# Substitutions in a nanobody against a KaiB domain-containing protein

The nanobody covers a surface of the KaiB domain-containing protein made up of a helix, a neighbouring strand and nearby loops. All structures and effects described here are computed, from predicted complexes assessed at their interface, and none is measured.

Target sequence: MSKYLLKLYVTGQSPRSHRAIANLKRICESTALPDYTIEIIDVLERPQVAELERILATPTLIKELPQPIRRIIGDLSDVEQVLLGLDLKPLDDSQSPSG

Starting nanobody: EVQLVESGGGLVQAGGSLRLSCAASGFTVSDYDMGWYRQAPGKQRVVVASILKGGWKIYSNSVKGRFTISRDNAKNTVYLQMNSLKPEDTAVYYCAKEVPDPDSPSPNDLNYWGQGTQVTVSS

A model of the two together, with the target as the first chain:
């Protein structure tokens, strides 16, 4: 019944921004949890949102729900460290999917 | 072969709605991340929404609350419901089969793309 809310802050359409988005997708696919809502915020388009959230570096990933709020700075390249930092479980011990 | 055919674009007044469809062949859409991207004149192609193979949905902040990505696995089709359209939404919209590669410096370069459908929102 828990709903997860993730927000990824990036700066522009740079290769680093695209890498962070790709890594976020990989991380989401490596968990067993259903029903995440993910928002991508480009700080060049929404600087007031980034300032209100105190985003000092990009990329930054924030898990706002469920509590507690967790933040990861960087391009999310280390999936296990990101899952640990967000208090999430990887799928590496799950059943064999059909395909 | 992989084919993506977008439809549903057109001219609409601000505040209106459109539903874009992306009929896929050559693969099963539920086995891949799928996305909608758009490109306005003189700008880069940017992500609008993605639906991951696990069912997760990702939205650009600029469309959150107005656009909804979905898929119909029986029809092998991905949709983008676009509500409360603004002139800023004017662009060519592209469907993509996403091919994530963590070692690629330009991950979007590996996507398979449709030909696009024009959306024009007048004031």
């Amino acid at each position: 019944m828990s709903k997860y809310l993730l927000k990824l802050y990036v700066t522009g359409q740079s290769p680093r921004s695209h890498r962070a988005i790709a890594n976020l997708k990989r991380i989401c696919e490596s968990t067993a949890l259903p029903d995440y809502t993910i928002e991508i915020i480009d700080v060049l388009e929404r600087p007031q949102v980034a300032e209100l959230e105190r985003i000092l570096a990009t990329p930054t990933l924030i898990k706002e729900l469920p509590q507690p709020i967790r933040r990861i700075i960087g391009d999310l390249s280390d999936v296990e460290q990101v899952l640990l930092g967000l208090d999430l479980k990887p799928l590496d011990d799950s059943q064999s999917p059909s395909g | 072969e992989v084919q993506l055919v977008e439809s549903g674009g057109g001219l609409v007044q601000a505040g209106g709605s459109l539903r874009l469809s992306c009929a896929a062949s050559g693969f099963t859409v539920s086995d891949y991340d799928m996305g909608w991207y758009r490109q306005a004149p003189g700008k880069q192609r940017v992500v609008v929404a993605s639906i991951l193979k696990g069912g997760w949905k990702i939205y650009s902040n600029s469309v959150k609350g107005r656009f909804t990505i979905s898929r119909d696995n029986a029809k092998n089709t991905v949709y983008l419901q676009m509500n409360s359209l603004k002139p800023e939404d004017t662009a060519v919209y592209y469907c993509a089969k996403e091919v994530p590669d963590p070692d690629s410096p330009s991950p979007n370069d590996l996507n398979y793309w449709g030909q696009g459908t024009q959306v024009t929102v007048s004031s």

At the start, binder K57, Y59 and N61 form backbone hydrogen bonds with target strand residues I38 and I40, and binder W56 and I58 lie between strand and helix. From CDR3, E98 forms a salt bridge with target K25, while P102 and P107 touch the helix. Each mutant is built on, and compared with, the working design, meaning the best so far. All substitutions are in the binder.

(1) Y to H at position 59, together with P to G at position 102, greatly reduces predicted binding. In CDR2, Y59 pairs its backbone with target I38 and I40, while P102 rests on target R26. The mutant cannot be placed reliably on the target. Glycine may loosen CDR3, but the two effects cannot be separated, and neither substitution is kept.

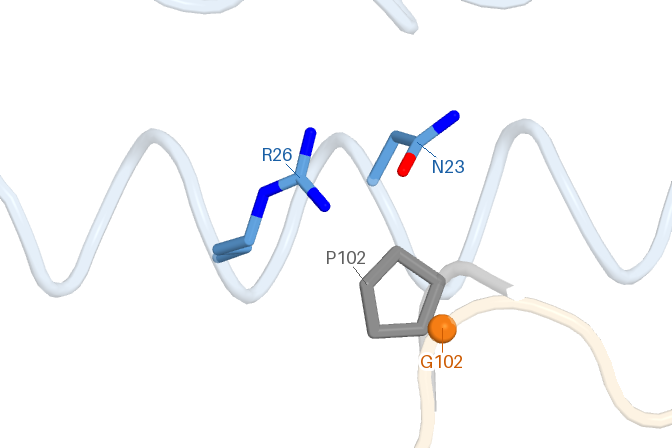
P to G at position 102, overlaid on the working design's pose near target N23 and R26, with the old side chain gray, the new residue orange and target residues blue. Throughout, dashed lines are the polar contacts of just the one model drawn; the description keeps to bonds found in a majority of the models.

(2) W to S at position 56 has a strongly negative predicted effect. This CDR2 tryptophan lies against target L6, C28, Y36 and I38 and hydrogen-bonds to the backbone of target L33. With serine, no dependable complex emerges, suggesting that this working design relies on the large ring as an anchor. W56 stays.

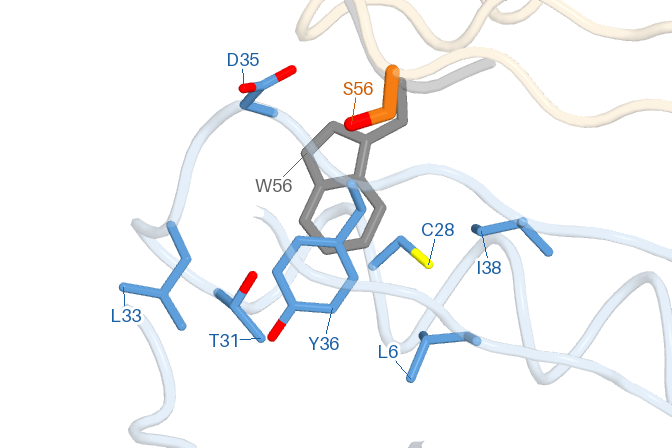
W to S at position 56, overlaid on the working pose among target L6, C28, L33, Y36 and I38.

(3) K to Y at position 53 gives a far poorer predicted binder and is dropped. K53, in CDR2, leans on target E29, whereas the mutant's placement is uncertain. A flexible, positive side chain plausibly suits this acidic neighbour better than an aromatic ring does.

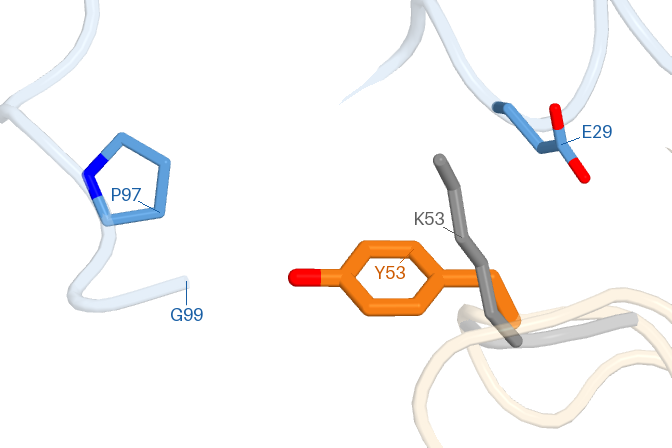
K to Y at position 53, overlaid on the working pose beside target E29, P97 and G99.

(4) E to Y at position 98 is predicted to diminish binding sharply. Tyrosine cannot reproduce the salt bridge to target K25, and no clear binding mode is found. The charge pair probably helps hold CDR3 to the helix, and E98 is retained.

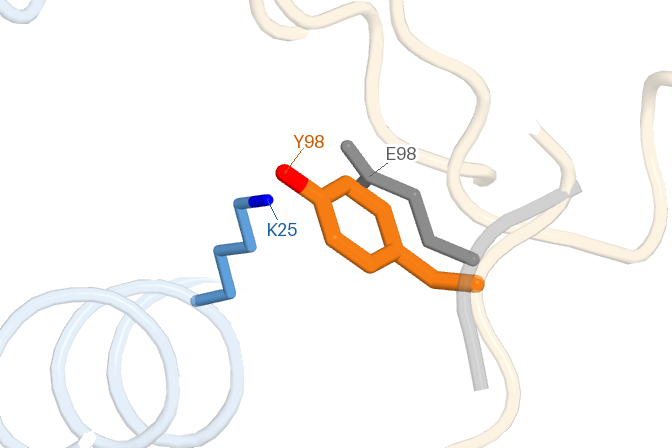
E to Y at position 98, overlaid on the working pose next to target K25.

(5) With N to V at position 111, predicted binding is greatly reduced. N111, in CDR3, has no persistent contact with the target, yet the mutant lacks a reliable pose. The contacts do not explain this result. The starting design stands.

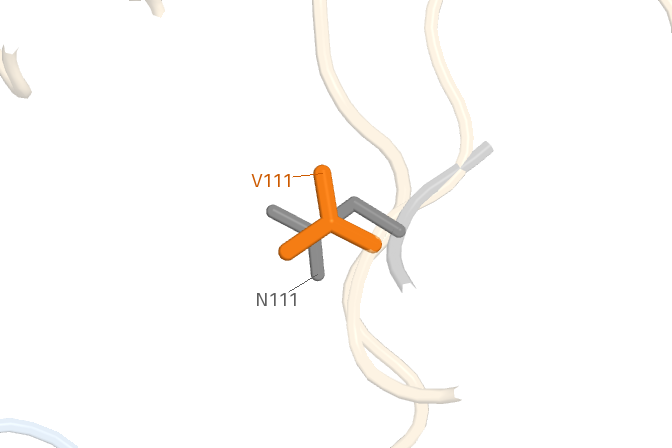
N to V at position 111, overlaid on the working pose, with no target residue near enough to draw.

(6) K to R at position 53 plus W to S at position 56 has a large negative predicted effect. The original residues touch target E29 and the patch around C28 and Y36, respectively; their replacements cannot be located with confidence. Serine alone suffices for such a loss in mutant 2, so little is learned about arginine. Both are discarded.

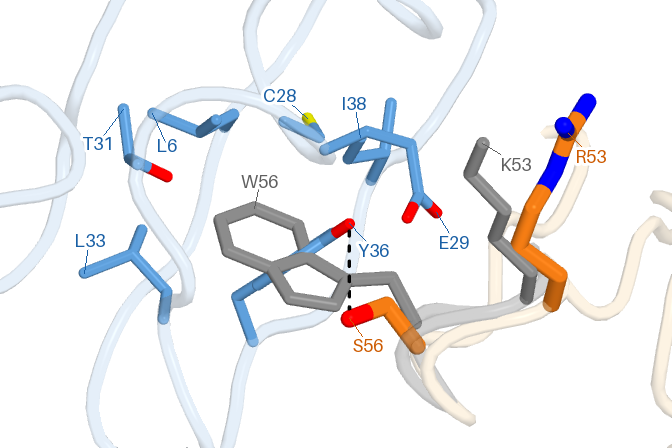
W to S at position 56 and K to R at position 53, with target L6, C28, E29, Y36 and I38.

(7) K to Y at position 57 leaves predicted binding essentially unchanged. This CDR2 position keeps its backbone hydrogen bond with target I38 and adds one with Y36. Binder G55 also pairs with the backbone of target D35, and binder Y59 meets target T37. The longer pairing brings no clear benefit, and tyrosine is not adopted.

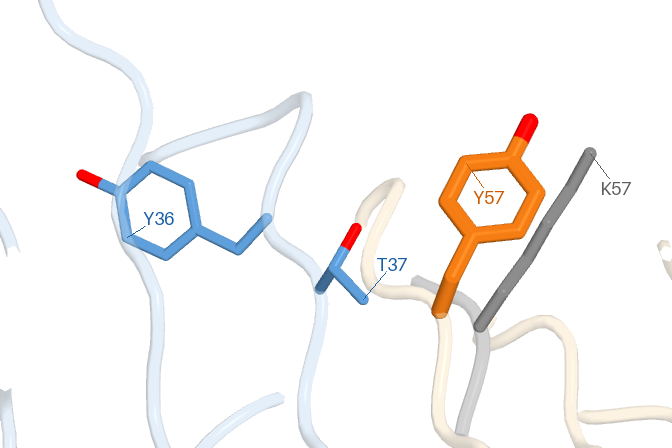
K to Y at position 57, beside target Y36 and T37.

(8) K to L at position 57, with P to T at position 100, improves predicted binding. L57 extends the backbone pairing from target I38 to Y36. In CDR3, T100 settles on target A22, where proline made no lasting contact, and P102 reaches target R19. Since mutant 7 gains the same backbone bond without benefit, the helix contacts may matter, but neither substitution is tested alone. Both enter the working design.

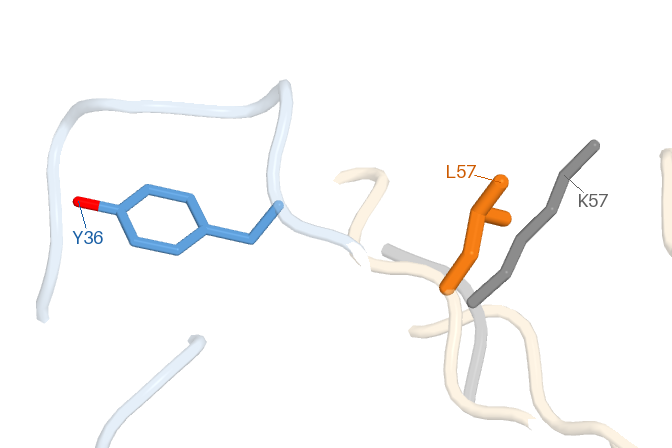
K to L at position 57, beside target Y36.

(9) For K to R at position 53, the predicted effect is about neutral. Lysine rests against target E29, whereas arginine only grazes it. Considered alongside mutant 3, this suggests that positive charge matters more here than close packing. K53 remains.

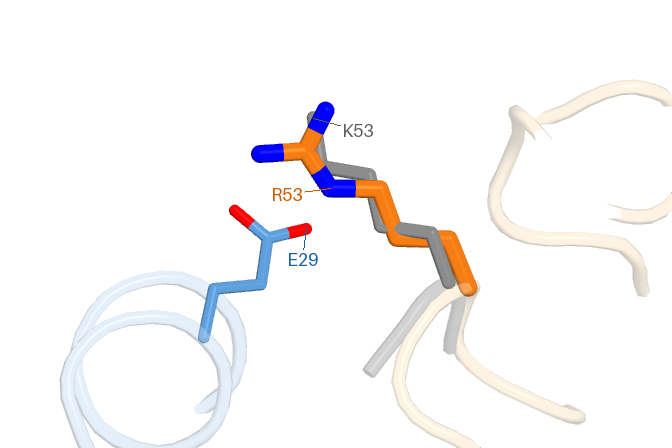
K to R at position 53, near target E29.

(10) D to F at position 103 makes a much poorer predicted binder and is set aside. D103, in CDR3, has no regular target partner, and the mutant has no trustworthy placement. Aspartate may support the loop's shape or complement the basic helix from a distance, though no direct contact shows this.

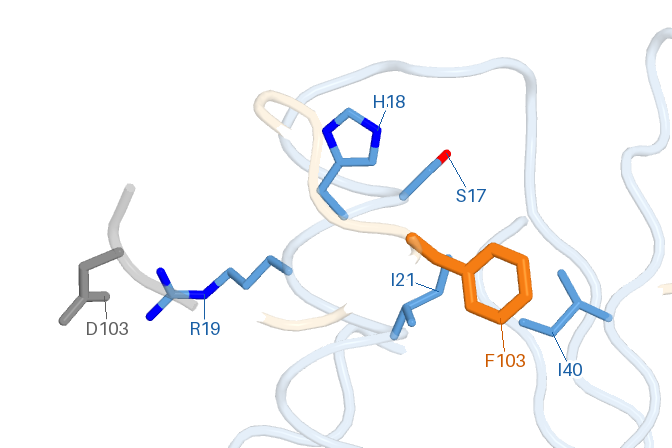
D to F at position 103, overlaid on the working pose near target S17, H18, R19, I21 and I40.

(11) S to A at position 50 is predicted to diminish binding severely. S50, in CDR2, only brushes target K25 in the working design, yet removing its hydroxyl leaves the complex poorly defined. It hydrogen-bonds to K25 in the starting design, so a polar group may be needed beside that charge. Serine is kept.

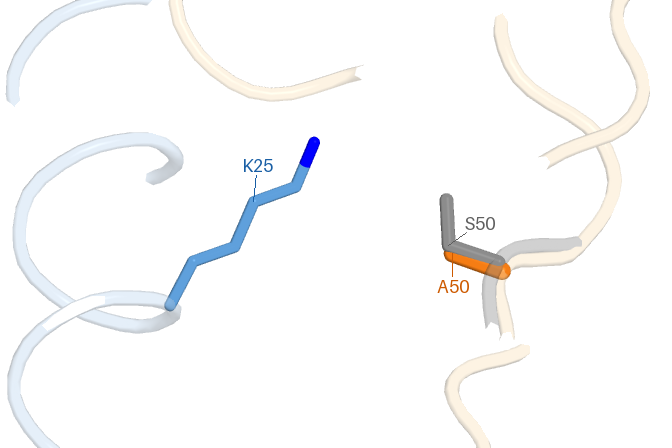
S to A at position 50, overlaid on the working pose by target K25.

(12) Combining I to W at position 58 with P to M at position 102 has a strongly negative predicted effect. I58 fits among target K25, I38 and I40, while P102 lies on target R19 and A22 and hydrogen-bonds to R19 through its backbone. The mutant finds no convincing pose and is rejected. Tryptophan may be too bulky for the space between helix and strand, although methionine could also contribute.

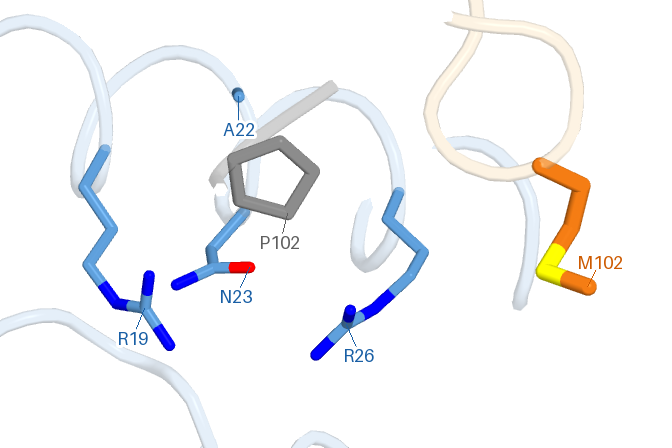
P to M at position 102, overlaid on the working pose along target R19, A22, N23 and R26.

(13) After D to W at position 103, predicted binding is greatly reduced. As in mutant 10, an aromatic ring replaces an aspartate that lacks stable target contacts, and the binding mode becomes uncertain. Either lost charge or added bulk could be responsible. D103 stays.

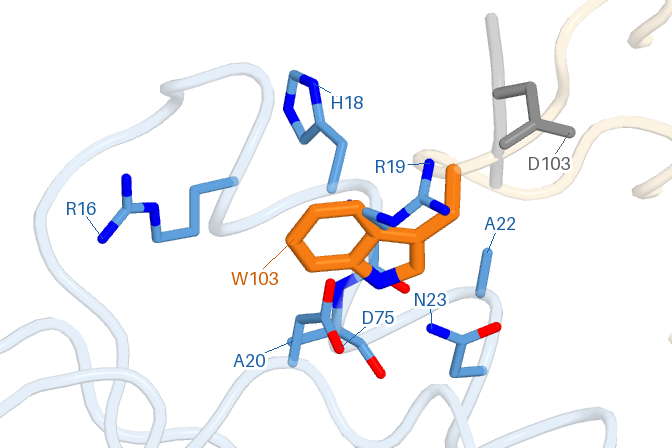
D to W at position 103, overlaid on the working pose near target R16, H18, R19, A22 and N23.

(14) S to E at position 50, paired with P to M at position 102, reduces predicted binding. E50 turns a marginal contact with target K25 into a salt bridge. M102 keeps the backbone hydrogen bond to target R19 and the contact with A22, but trades packing on R19 for N23, and binder T100 loses its hold on A22. A disturbed CDR3 may outweigh the new charge pair, though neither substitution is isolated. The working design is unaltered.

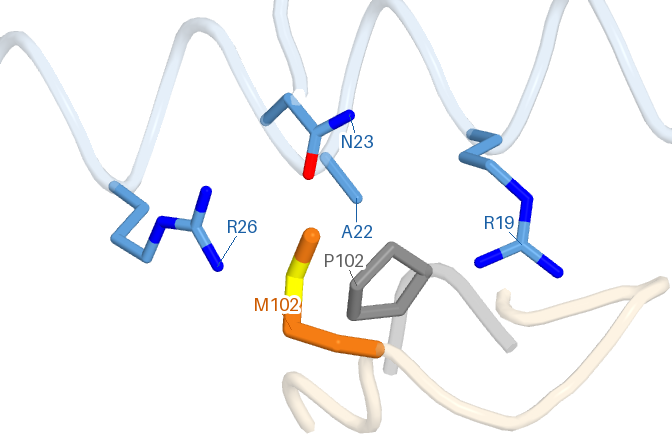
P to M at position 102, with target R19, A22, N23 and R26.

(15) W to S at position 56, made on the current working design, is predicted to boost binding. Here tryptophan touches target C28 and Y36 and bonds to the L33 backbone. Serine stays against Y36 and hydrogen-bonds to that residue's backbone instead. This mutant differs from mutant 2 only by L57 and T100, whose added grip on strand and helix may make the ring dispensable. S56 is carried forward.

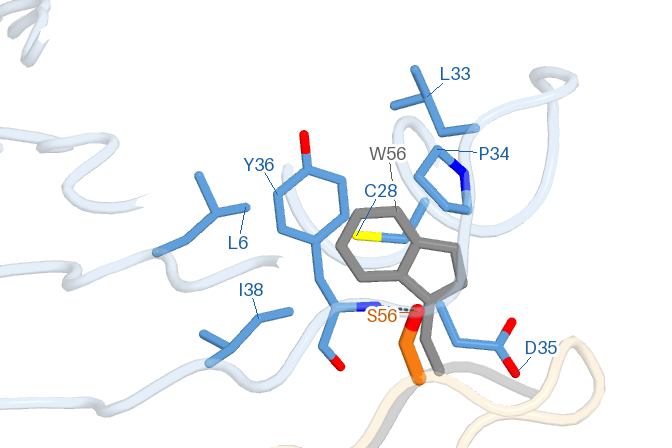
W to S at position 56, with target C28, L33, P34 and Y36.

(16) G to R at position 54 has a positive predicted effect. The CDR2 glycine scarcely reaches target D35. Arginine lies along target E29 and P34, hydrogen-bonds to the backbones of E29 and T31, and bonds to E29 through its own backbone. Framework N61 also gains packing against target E39. The long, positive side chain probably suits the exposed carbonyls at the end of the helix, and it is kept.

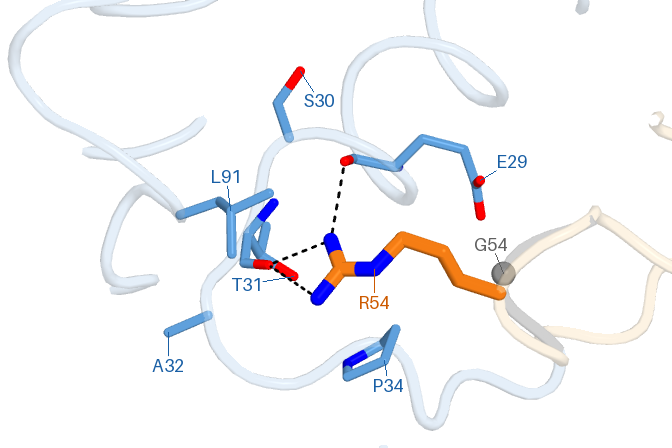
G to R at position 54, with target E29, S30, T31, A32 and P34.

Mutant 16 is the best design overall and a far better predicted binder than the start. It carries R54, S56, L57 and T100, and its interface is modelled with confidence.

Final nanobody: EVQLVESGGGLVQAGGSLRLSCAASGFTVSDYDMGWYRQAPGKQRVVVASILKRGSLIYSNSVKGRFTISRDNAKNTVYLQMNSLKPEDTAVYYCAKEVTDPDSPSPNDLNYWGQGTQVTVSS

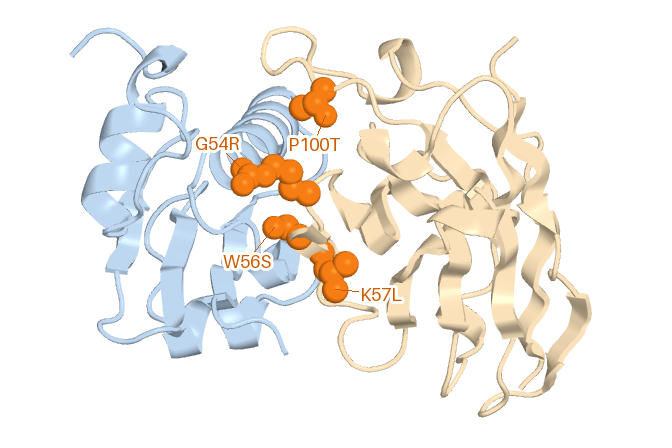
The whole final complex, with the target pale blue, the binder pale orange and side chains that differ from the start as orange spheres.

The predictions favor a binder that pairs the backbone of positions 57, 59 and 61 with target Y36, I38 and I40, and places a medium-sized hydrophobic residue at 58. They favor arginine at 54 for the end of the helix, and lysine or arginine at 53 near target E29. Target K25 appears best served by an acid at 98 and a small polar residue at 50. Leucine at 57 and threonine at 100 are favored as a pair, with P102 resting on the helix. Serine is preferred at 56 with that pair present, and tryptophan without it.

The predictions argue against tyrosine at 53 or 98, aromatic residues at 103, alanine at 50 and valine at 111, even where the original residue makes little or no contact. Glutamate at 50, tryptophan at 58, histidine at 59 and replacements for P102 are also disfavored, with less certainty because each appears only alongside another substitution.